# Mutating a minibinder against a Chamaesiphon DEP domain-containing protein

A helical tyrosine marks this site on a DEP domain-containing protein from Chamaesiphon, amid nonpolar side chains bordered by arginines and glutamates. An 89-residue minibinder faces it, mainly with helices 1 and 3. All structures and binding outcomes here are computed, not measured.

Target: MLLKSQDVSYCQLVRQFGTTSEIVSGVNYQGNLFVRGNTYPVHQRQLAITEMRRSYLDPEPAVACLLVEDGDIATIWYEDRYILKIVEDAWDIVKYLNLAQLVNDMRSPQGVTIENRSQSFRLPYLRCFIGREAVDWMSARLSLDRQQAVALGQRLIDDNWLKNLSDRQPFLDADLFYQFCMDK

Starting binder: NKRKGVRVKPSKRMKELLDKFFDMKDEFSPEEQKQILKDLDEAHKEMMAEYDKLIKRLEAEGGEGLELAEAAKRRKANKERINKFLQKD

Backbone model:
């Protein structure tokens, strides 16, 4: 069905598939939840309608979908059996954010500063970052308070995405060095 | 080789009505929109009747037919759920 953006409520959704979870864009329409699909220019709306018809007729099981127009674009939104809940607060982000995607974002040019660190009388730490700087980045990027960002950093350690170079210390909002496991 | 008859294929009319439905707020008057919804519901009921015939045939076969009948029942129920969603507007 064709809707305008004012006809729906935009939200964030938790999806969970097996042991993997993620936070995705969502739409609430009359109490039903939908996940973002393909986007089309409004003048190509017939392509979206063809895709929506296939989604109703061809897939097993068939799924309901919406077409939502917002300015010059139209986006298809699909119901999805893996939707767990609407994101209610920042602790849902801490708990369900996809960690592989987070690591990719943290290692990007717009991410945390990763560099070699010289030390007196010891081998340099290679390709490491500072815990306080990672907390700054996560807090700003994800709209987390510092305690929530520390909890997310600890989740990265617990799931073996990064390690504390000072051994056996947790993830802390401090001037301690950490390294992504893939940067070793 | 495979049992291909577990689903009921949508009619050409059903496809045409879905195309009108997805575009109907921009292309059709409120009265025409009501007619499209009515026609779509009628085509849906015909499809549900075909599912009922299919389920009866599969149940009568027994054996593997019973598992296929349960799959057809799930498909029918899902189509009914989606049609109720389409008819809410």
């Amino acid at each position: 069905m064709l809707l305008k953006s004012q006809d729906v409520s935009y939200c964030q959704l938790v999806r969970q598939f097996g042991t993997t979870s993620e936070i995705v864009s969502g739409v609430n329409y009359q109490g039903n939840l939908f996940v973002r699909g393909n986007t089309y220019p409004v003048h190509q709306r017939q392509l979206a309608i063809t895709e929506m018809r296939r989604s109703y007729l061809d897939p097993e099981p068939a799924v309901a979908c919406l077409l939502v127009e917002d300015g010059d674009i139209a986006t298809i939104w699909y119901e999805d059996r893996y939707i767990l809940k609407i994101v209610e607060d920042a602790w849902d982000i801490v708990k369900y954010l996809n960690l592989a995607q987070l690591v990719n974002d943290m290692r990007s040019p717009q991410g945390v500063t990763i560099e070699n660190r010289s030390q007196s009388f010891r081998l340099p730490y290679l390709r490491c970052f500072i815990g306080r700087e990672a907390v700054d980045w996560m807090s700003a990027r994800l709209s987390l308070d510092r305690q929530q960002a520390v909890a997310l950093g600890q989740r990265l350690i617990d799931d073996n995405w990064l390690k504390n170079l000072s051994d056996r210390q947790p993830f802390l909002d401090a001037d301690l060095f950490y390294q992504f496991c893939m940067d070793k | 080789n495979k049992r291909k008859g577990v689903r009921v294929k949508p009619s050409k009319r059903m496809k045409e009505l879905l195309d009108k439905f997805f575009d109907m707020k921009d292309e059709f008057s409120p009265e025409e929109q009501k007619q499209i919804l009515k026609d779509l519901d009628e085509a849906h009921k015909e499809m549900m009747a075909e599912y009922d015939k299919l389920i009866k045939r599969l149940e009568a076969e027994g054996g593997e037919g019973l598992e296929l009948a349960e799959a057809a029942k799930r498909r029918k129920a899902n189509k009914e759920r989606i049609n109720k969603f389409l008819q809410k507007d």

Each design mutates the template, meaning the best binder so far.

1. In p.Phe22Ile + p.Arg81Pro, helix 1 gives up a ring lying against target Ile49, Met52 and Arg53, and helix 3 an arginine paired with target Glu79. Engineered into the template, the mutations greatly loosen predicted binding. No reliable complex emerges. Proline may disrupt the helix, though neither change is tested alone.

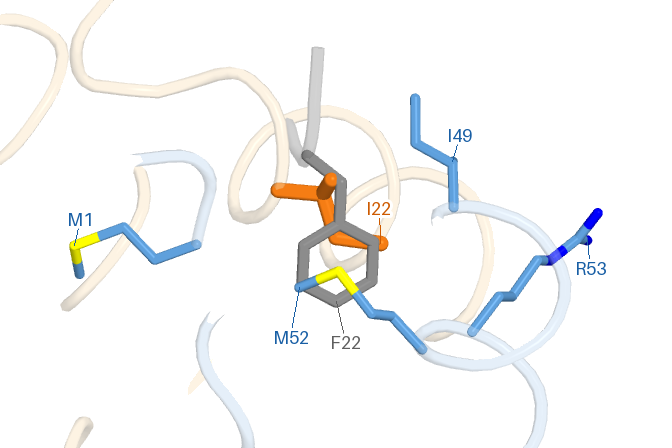
The p.Phe22Ile site, with the old side chain gray, the new one orange, and target Met1, Ile49, Met52 and Arg53 blue. Here and below, any dashes link polar atoms that lie close in one sampled model; the discussion ignores those that don't recur across predictions.

2. The pair p.Arg81Gln + p.Ile82Phe changes the same arginine and its neighbor, which rests on target Tyr56, Ala62 and Val63. It likely disfavors complex formation strongly. The binder's placement is uncertain; a lost salt bridge, crowding by the ring, or both could be responsible.

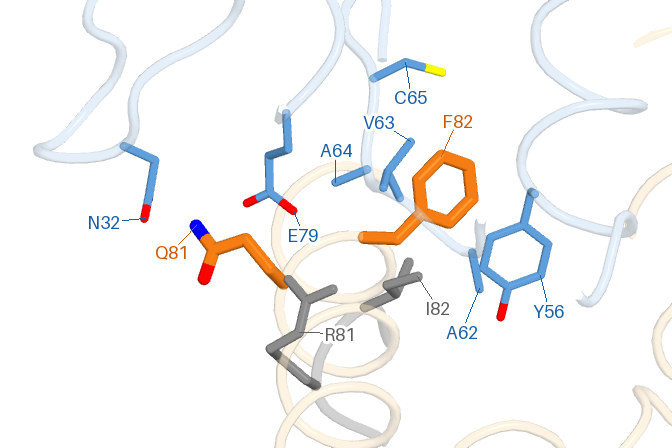
Mutations p.Arg81Gln + p.Ile82Phe near target Tyr56, Ala62, Val63 and Glu79.

3. With p.Phe22Lys + p.Glu27Ala, helix 1 trades away its ring on target Ile49, Met52 and Arg53 and a salt bridge to target Arg45. This variant is predicted to bind far less tightly than the template. It docks in no convincing way, perhaps partly because burying lysine beside a target arginine is costly.

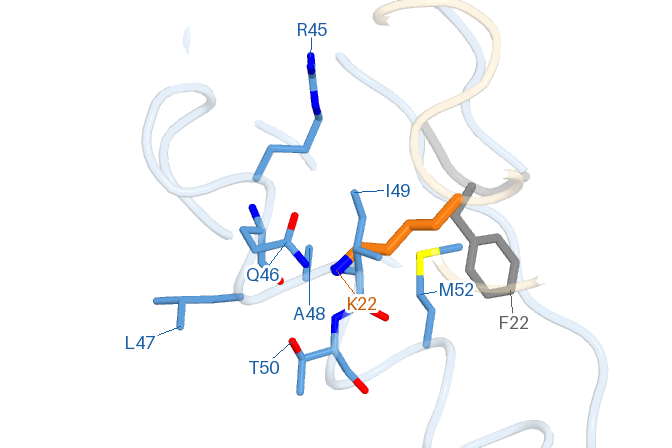
The p.Phe22Lys site, with the variant laid onto the earlier pose, near target Arg45, Ile49 and Met52.

4. Mutation p.Arg75Phe replaces a helix 3 arginine that lies along target Glu60 and pairs with its charge. Computationally, this binder performs comparably to the template, which stays. The ring still touches Glu60, suggesting that the salt bridge is dispensable.

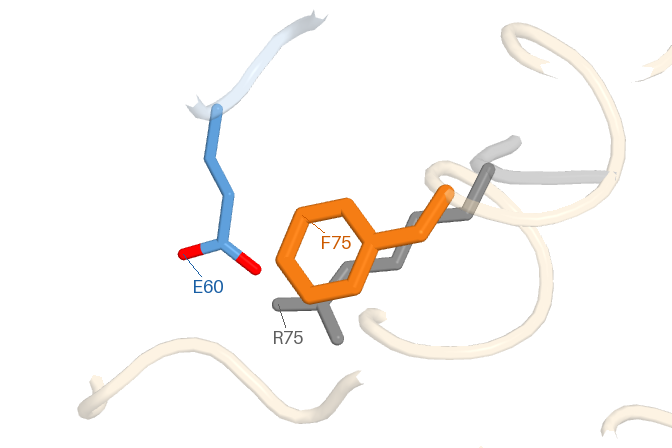
Mutation p.Arg75Phe beside target Glu60.

5. In p.Arg75Leu + p.Asn78Asp, that arginine changes along with a helix 3 asparagine hydrogen-bonded to the backbone of target Ala62. After these mutations, predicted affinity is much lower. No dependable pose results. Aspartate is the likelier culprit, since it cannot donate a side-chain hydrogen bond and brings negative charge toward the target's Glu60 loop.

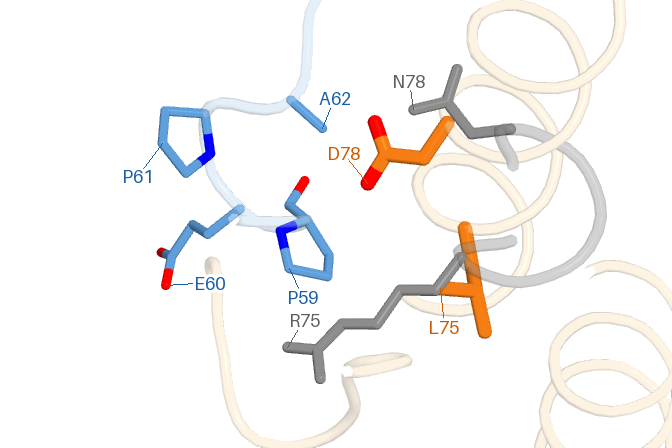
Mutations p.Arg75Leu + p.Asn78Asp by target Pro59, Glu60, Pro61 and Ala62.

6. Mutation p.Phe21Arg exchanges a helix 1 ring that leans on target Met1. Against the target, this form is predicted to perform better, and it becomes the template. Arginine keeps the Met1 contact, and binder Phe22 gains a backbone-to-backbone hydrogen bond with target Leu2. A long chain with a water-friendly tip may suit this spot better than a ring.

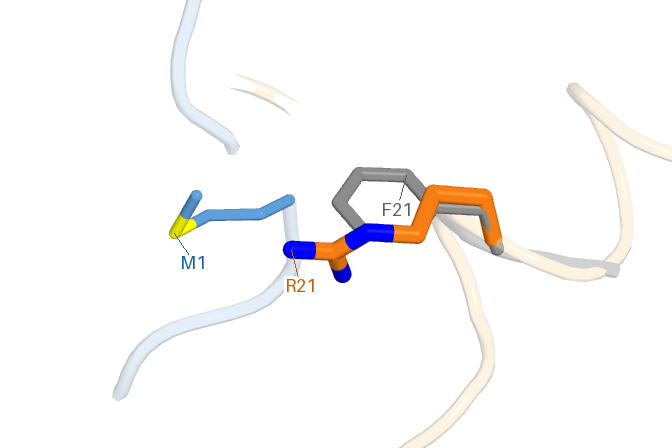
Mutation p.Phe21Arg beside target Met1.

7. The pair p.Arg75Leu + p.Asn78Asp returns on the Arg21 template, again replacing the partners of target Glu60 and Ala62. The mutations sharply loosen modelled binding. Once more the pose is unresolved, so Arg21 apparently cannot compensate.

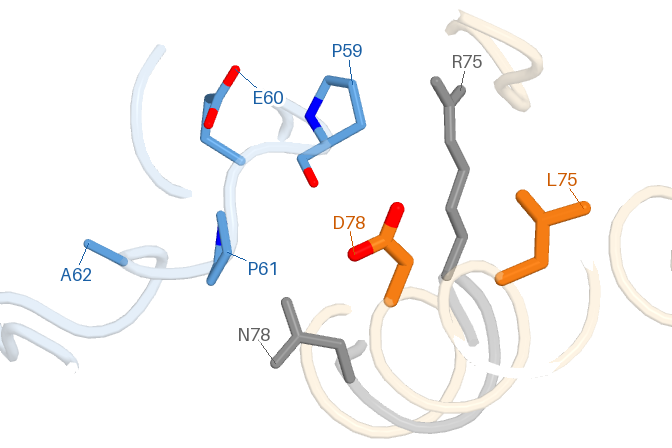
Mutations p.Arg75Leu + p.Asn78Asp alongside target Pro59 through Ala62.

8. In p.Met14Tyr + p.Arg75Trp, a helix 1 methionine that grazes target Leu57 changes together with the arginine bridging to target Glu60. The pair likely favors complex formation and is carried forward. Tyr14 settles against Leu57, Trp75 lies on Glu60, and binder Asn78 reaches target Pro61. Meanwhile binder Lys15 leaves target Arg53, and binder Asp19 and Phe22 leave target Ile49. Broader aromatic surfaces may outweigh those losses, though each ring's share is unknown.

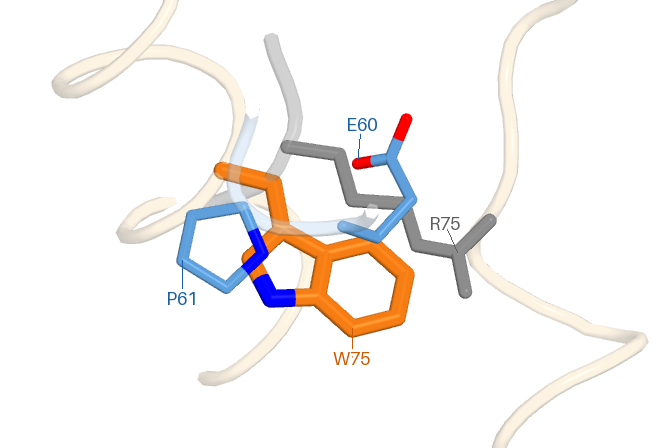
The p.Arg75Trp site with target Glu60 and Pro61.

9. Two rings change in p.Phe22Trp + p.Phe85Thr. Binder Phe22 bonds to the target's Leu2 backbone and touches its Met52, Arg53 and Tyr56, while Phe85, on helix 3, nestles among target Met1, Tyr29, Phe34, Ala64 and Leu66. The variant is expected to bind far less tightly than the template. Its contacts cannot be trusted, but tryptophan may overfill one hollow while threonine underfills the other.

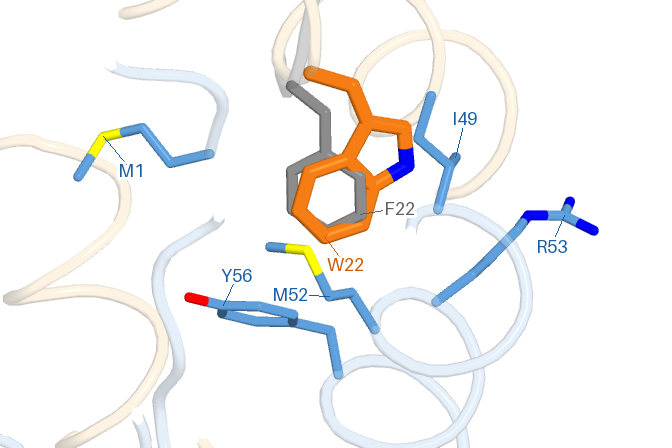
The p.Phe22Trp site among target Met1, Ile49, Met52, Arg53 and Tyr56.

10. The pair p.Gly5Lys + p.Trp75Arg alters a loop glycine with no lasting target contact and the ring on target Glu60. Computationally, it binds comparably to the template, which is retained. Lys5 finds no steady partner, and Arg75 restores the salt bridge. Binder Arg81 gains a hydrogen bond to the target backbone at Ala62, while binder Arg7 loses one at Asp58. Charge pairing and ring packing seem similarly useful at position 75.

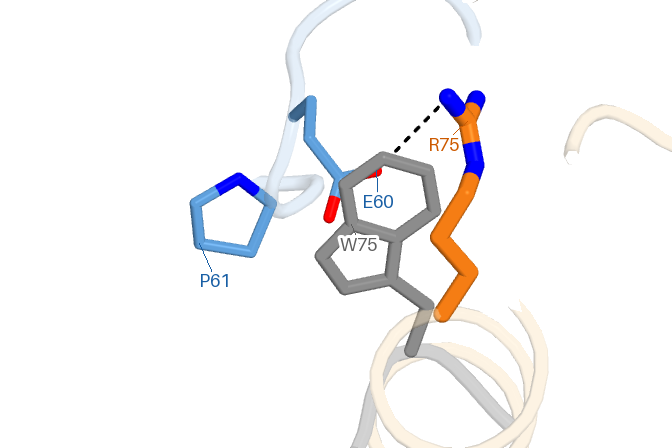
The p.Trp75Arg site with target Glu60 and Pro61.

11. In p.Phe22Leu + p.Asp23Val, helix 1 swaps its ring on target Met52, Arg53 and Tyr56, and an aspartate that now only brushes target Leu2 and Ile49. After these mutations, predicted affinity is higher, and both enter the template. Leu22 keeps the ring's partners and the backbone bond to Leu2, while Val23 sits against Leu2 and Ile49. Binder Asp26 regains contact with target Leu2 and a salt bridge to target Arg45. Valine plausibly matches this nonpolar patch better than a carboxylate, but leucine may also contribute.

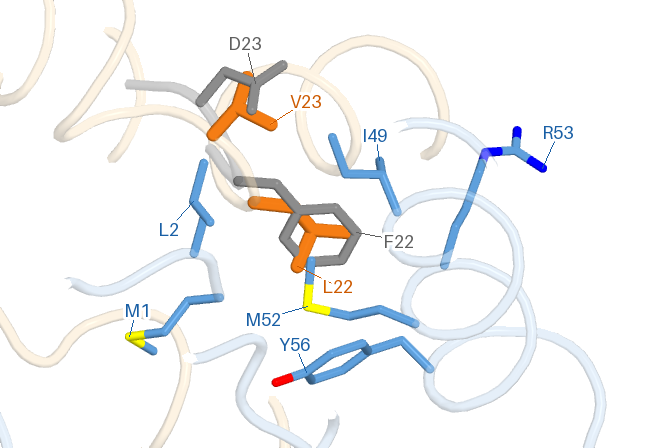
Mutations p.Phe22Leu + p.Asp23Val amid target Leu2, Ile49, Met52, Arg53 and Tyr56.

12. Mutation p.Lys79Phe replaces a helix 3 lysine hydrogen-bonded to the backbone of target Tyr56. In the model, this form performs on a par with the template and is not kept. The ring only skims target Tyr56 and Ala62. Binder Arg7 picks up target Pro59, while binder Val23 and Asn78 slip off target Ile49 and Pro61, respectively. The lysine's bond appears nonessential.

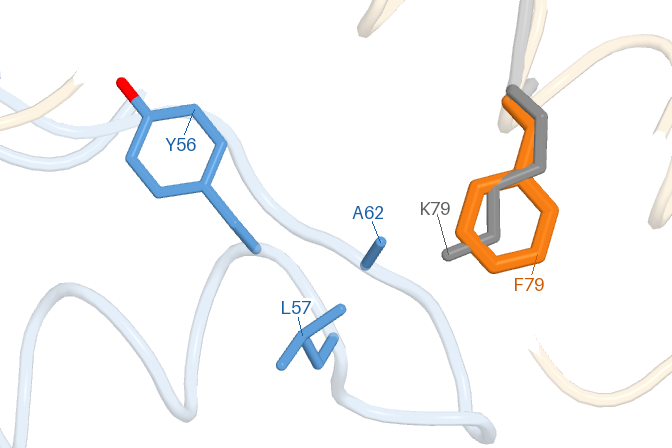
Mutation p.Lys79Phe near target Tyr56, Leu57 and Ala62.

13. The pair p.Arg3Asn + p.Trp75Arg changes a loop arginine lacking a stable target partner and the tryptophan now covering target Glu60 and Pro61. The mutations preserve predicted binding, and the template stands. Asn3 stays free, Arg75 pairs with Glu60, and binder Arg7 stops packing against that glutamate. Position 75 again looks tolerant.

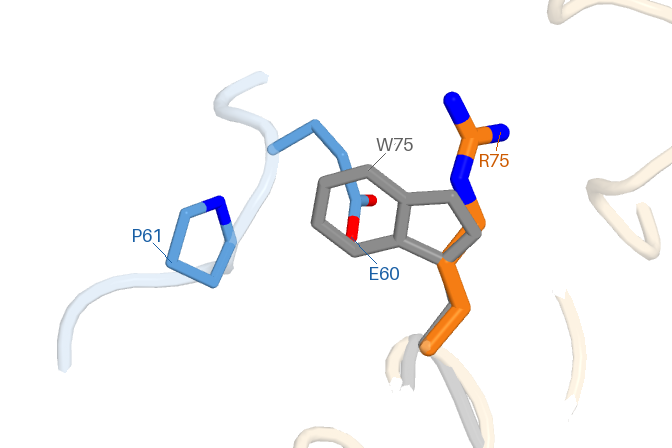
The p.Trp75Arg site next to target Glu60 and Pro61.

14. Mutation p.Arg3Gly removes the same unengaged loop side chain. It likely leaves complex formation unaffected and is not adopted. Glycine makes no persistent contact either, which fits a position outside the interface.

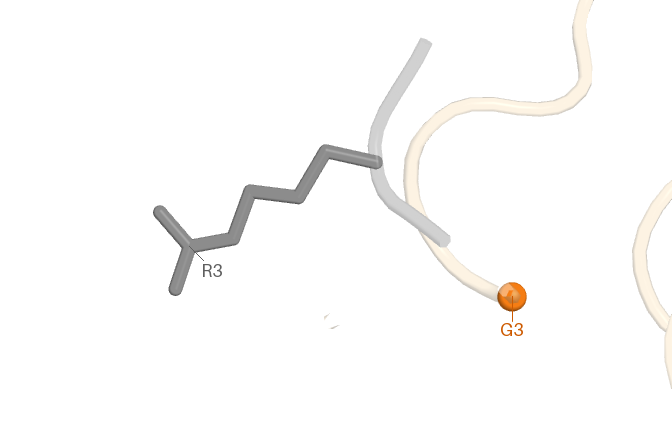
Mutation p.Arg3Gly, with the old binder laid onto the new pose and no target residue near enough to draw.

15. Mutation p.Leu22Trp enlarges the residue seated on target Met52, Arg53 and Tyr56. This variant is predicted to bind far less tightly than the template. Tryptophan keeps the backbone bond to target Leu2 and touches target Met1, Met52 and Tyr56, but not Arg53. Binder Asp19, Val23 and Trp75 lose their packing against target Arg53, Leu2 and Pro61, respectively. The double ring probably nudges both helices out of place.

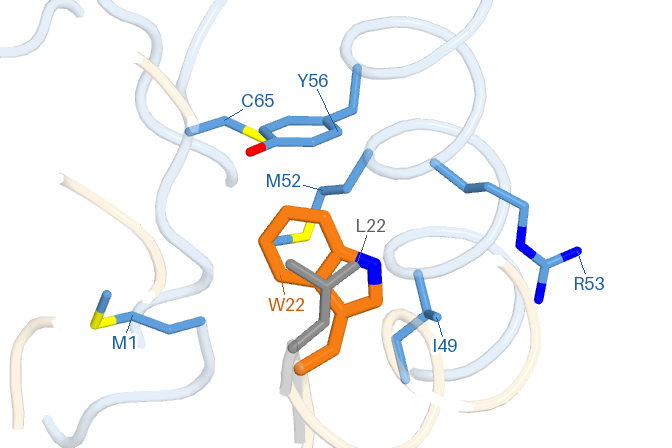
Mutation p.Leu22Trp among target Met1, Met52, Arg53 and Tyr56.

The best binder is design 11, carrying p.Met14Tyr + p.Phe21Arg + p.Phe22Leu + p.Asp23Val + p.Arg75Trp, and its predicted binding is far better than the starting binder's.

Final binder: NKRKGVRVKPSKRYKELLDKRLVMKDEFSPEEQKQILKDLDEAHKEMMAEYDKLIKRLEAEGGEGLELAEAAKRWKANKERINKFLQKD

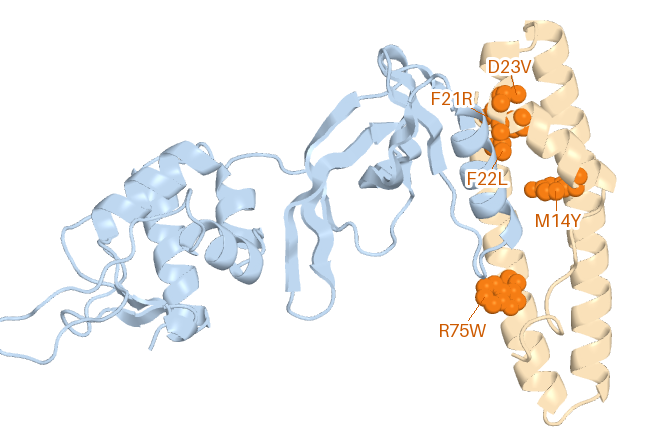
The final complex, with the target pale blue, the binder pale orange, and side chains that differ from the start as orange spheres.

The predictions favor a closely fitted nonpolar core. Binder Leu22 and Val23 cover the target patch formed by Leu2, Ile49, Met52 and Tyr56, while binder Ile82, Phe85 and Leu86 gather around that tyrosine. Polar contacts frame the core: binder Asp19, Asp26, Arg7 and Arg81 pair with target Arg53, Arg45, Glu60 and Glu79, respectively, and binder Asn78 bonds to the target's Ala62 backbone.

On the binder, arginine is favored over phenylalanine at position 21. Tyr14 arrives in a favorable pair, though it is not among the final model's main contacts. Position 75 accepts arginine, phenylalanine or tryptophan, and positions 3, 5 and 79 tolerate the changes tried. The clearest thing to avoid is tryptophan at 22. On the weaker evidence of paired mutations, the predictions also disfavor lysine at 22, aspartate at 78, proline at 81, extra bulk at 82 and a small polar side chain at 85.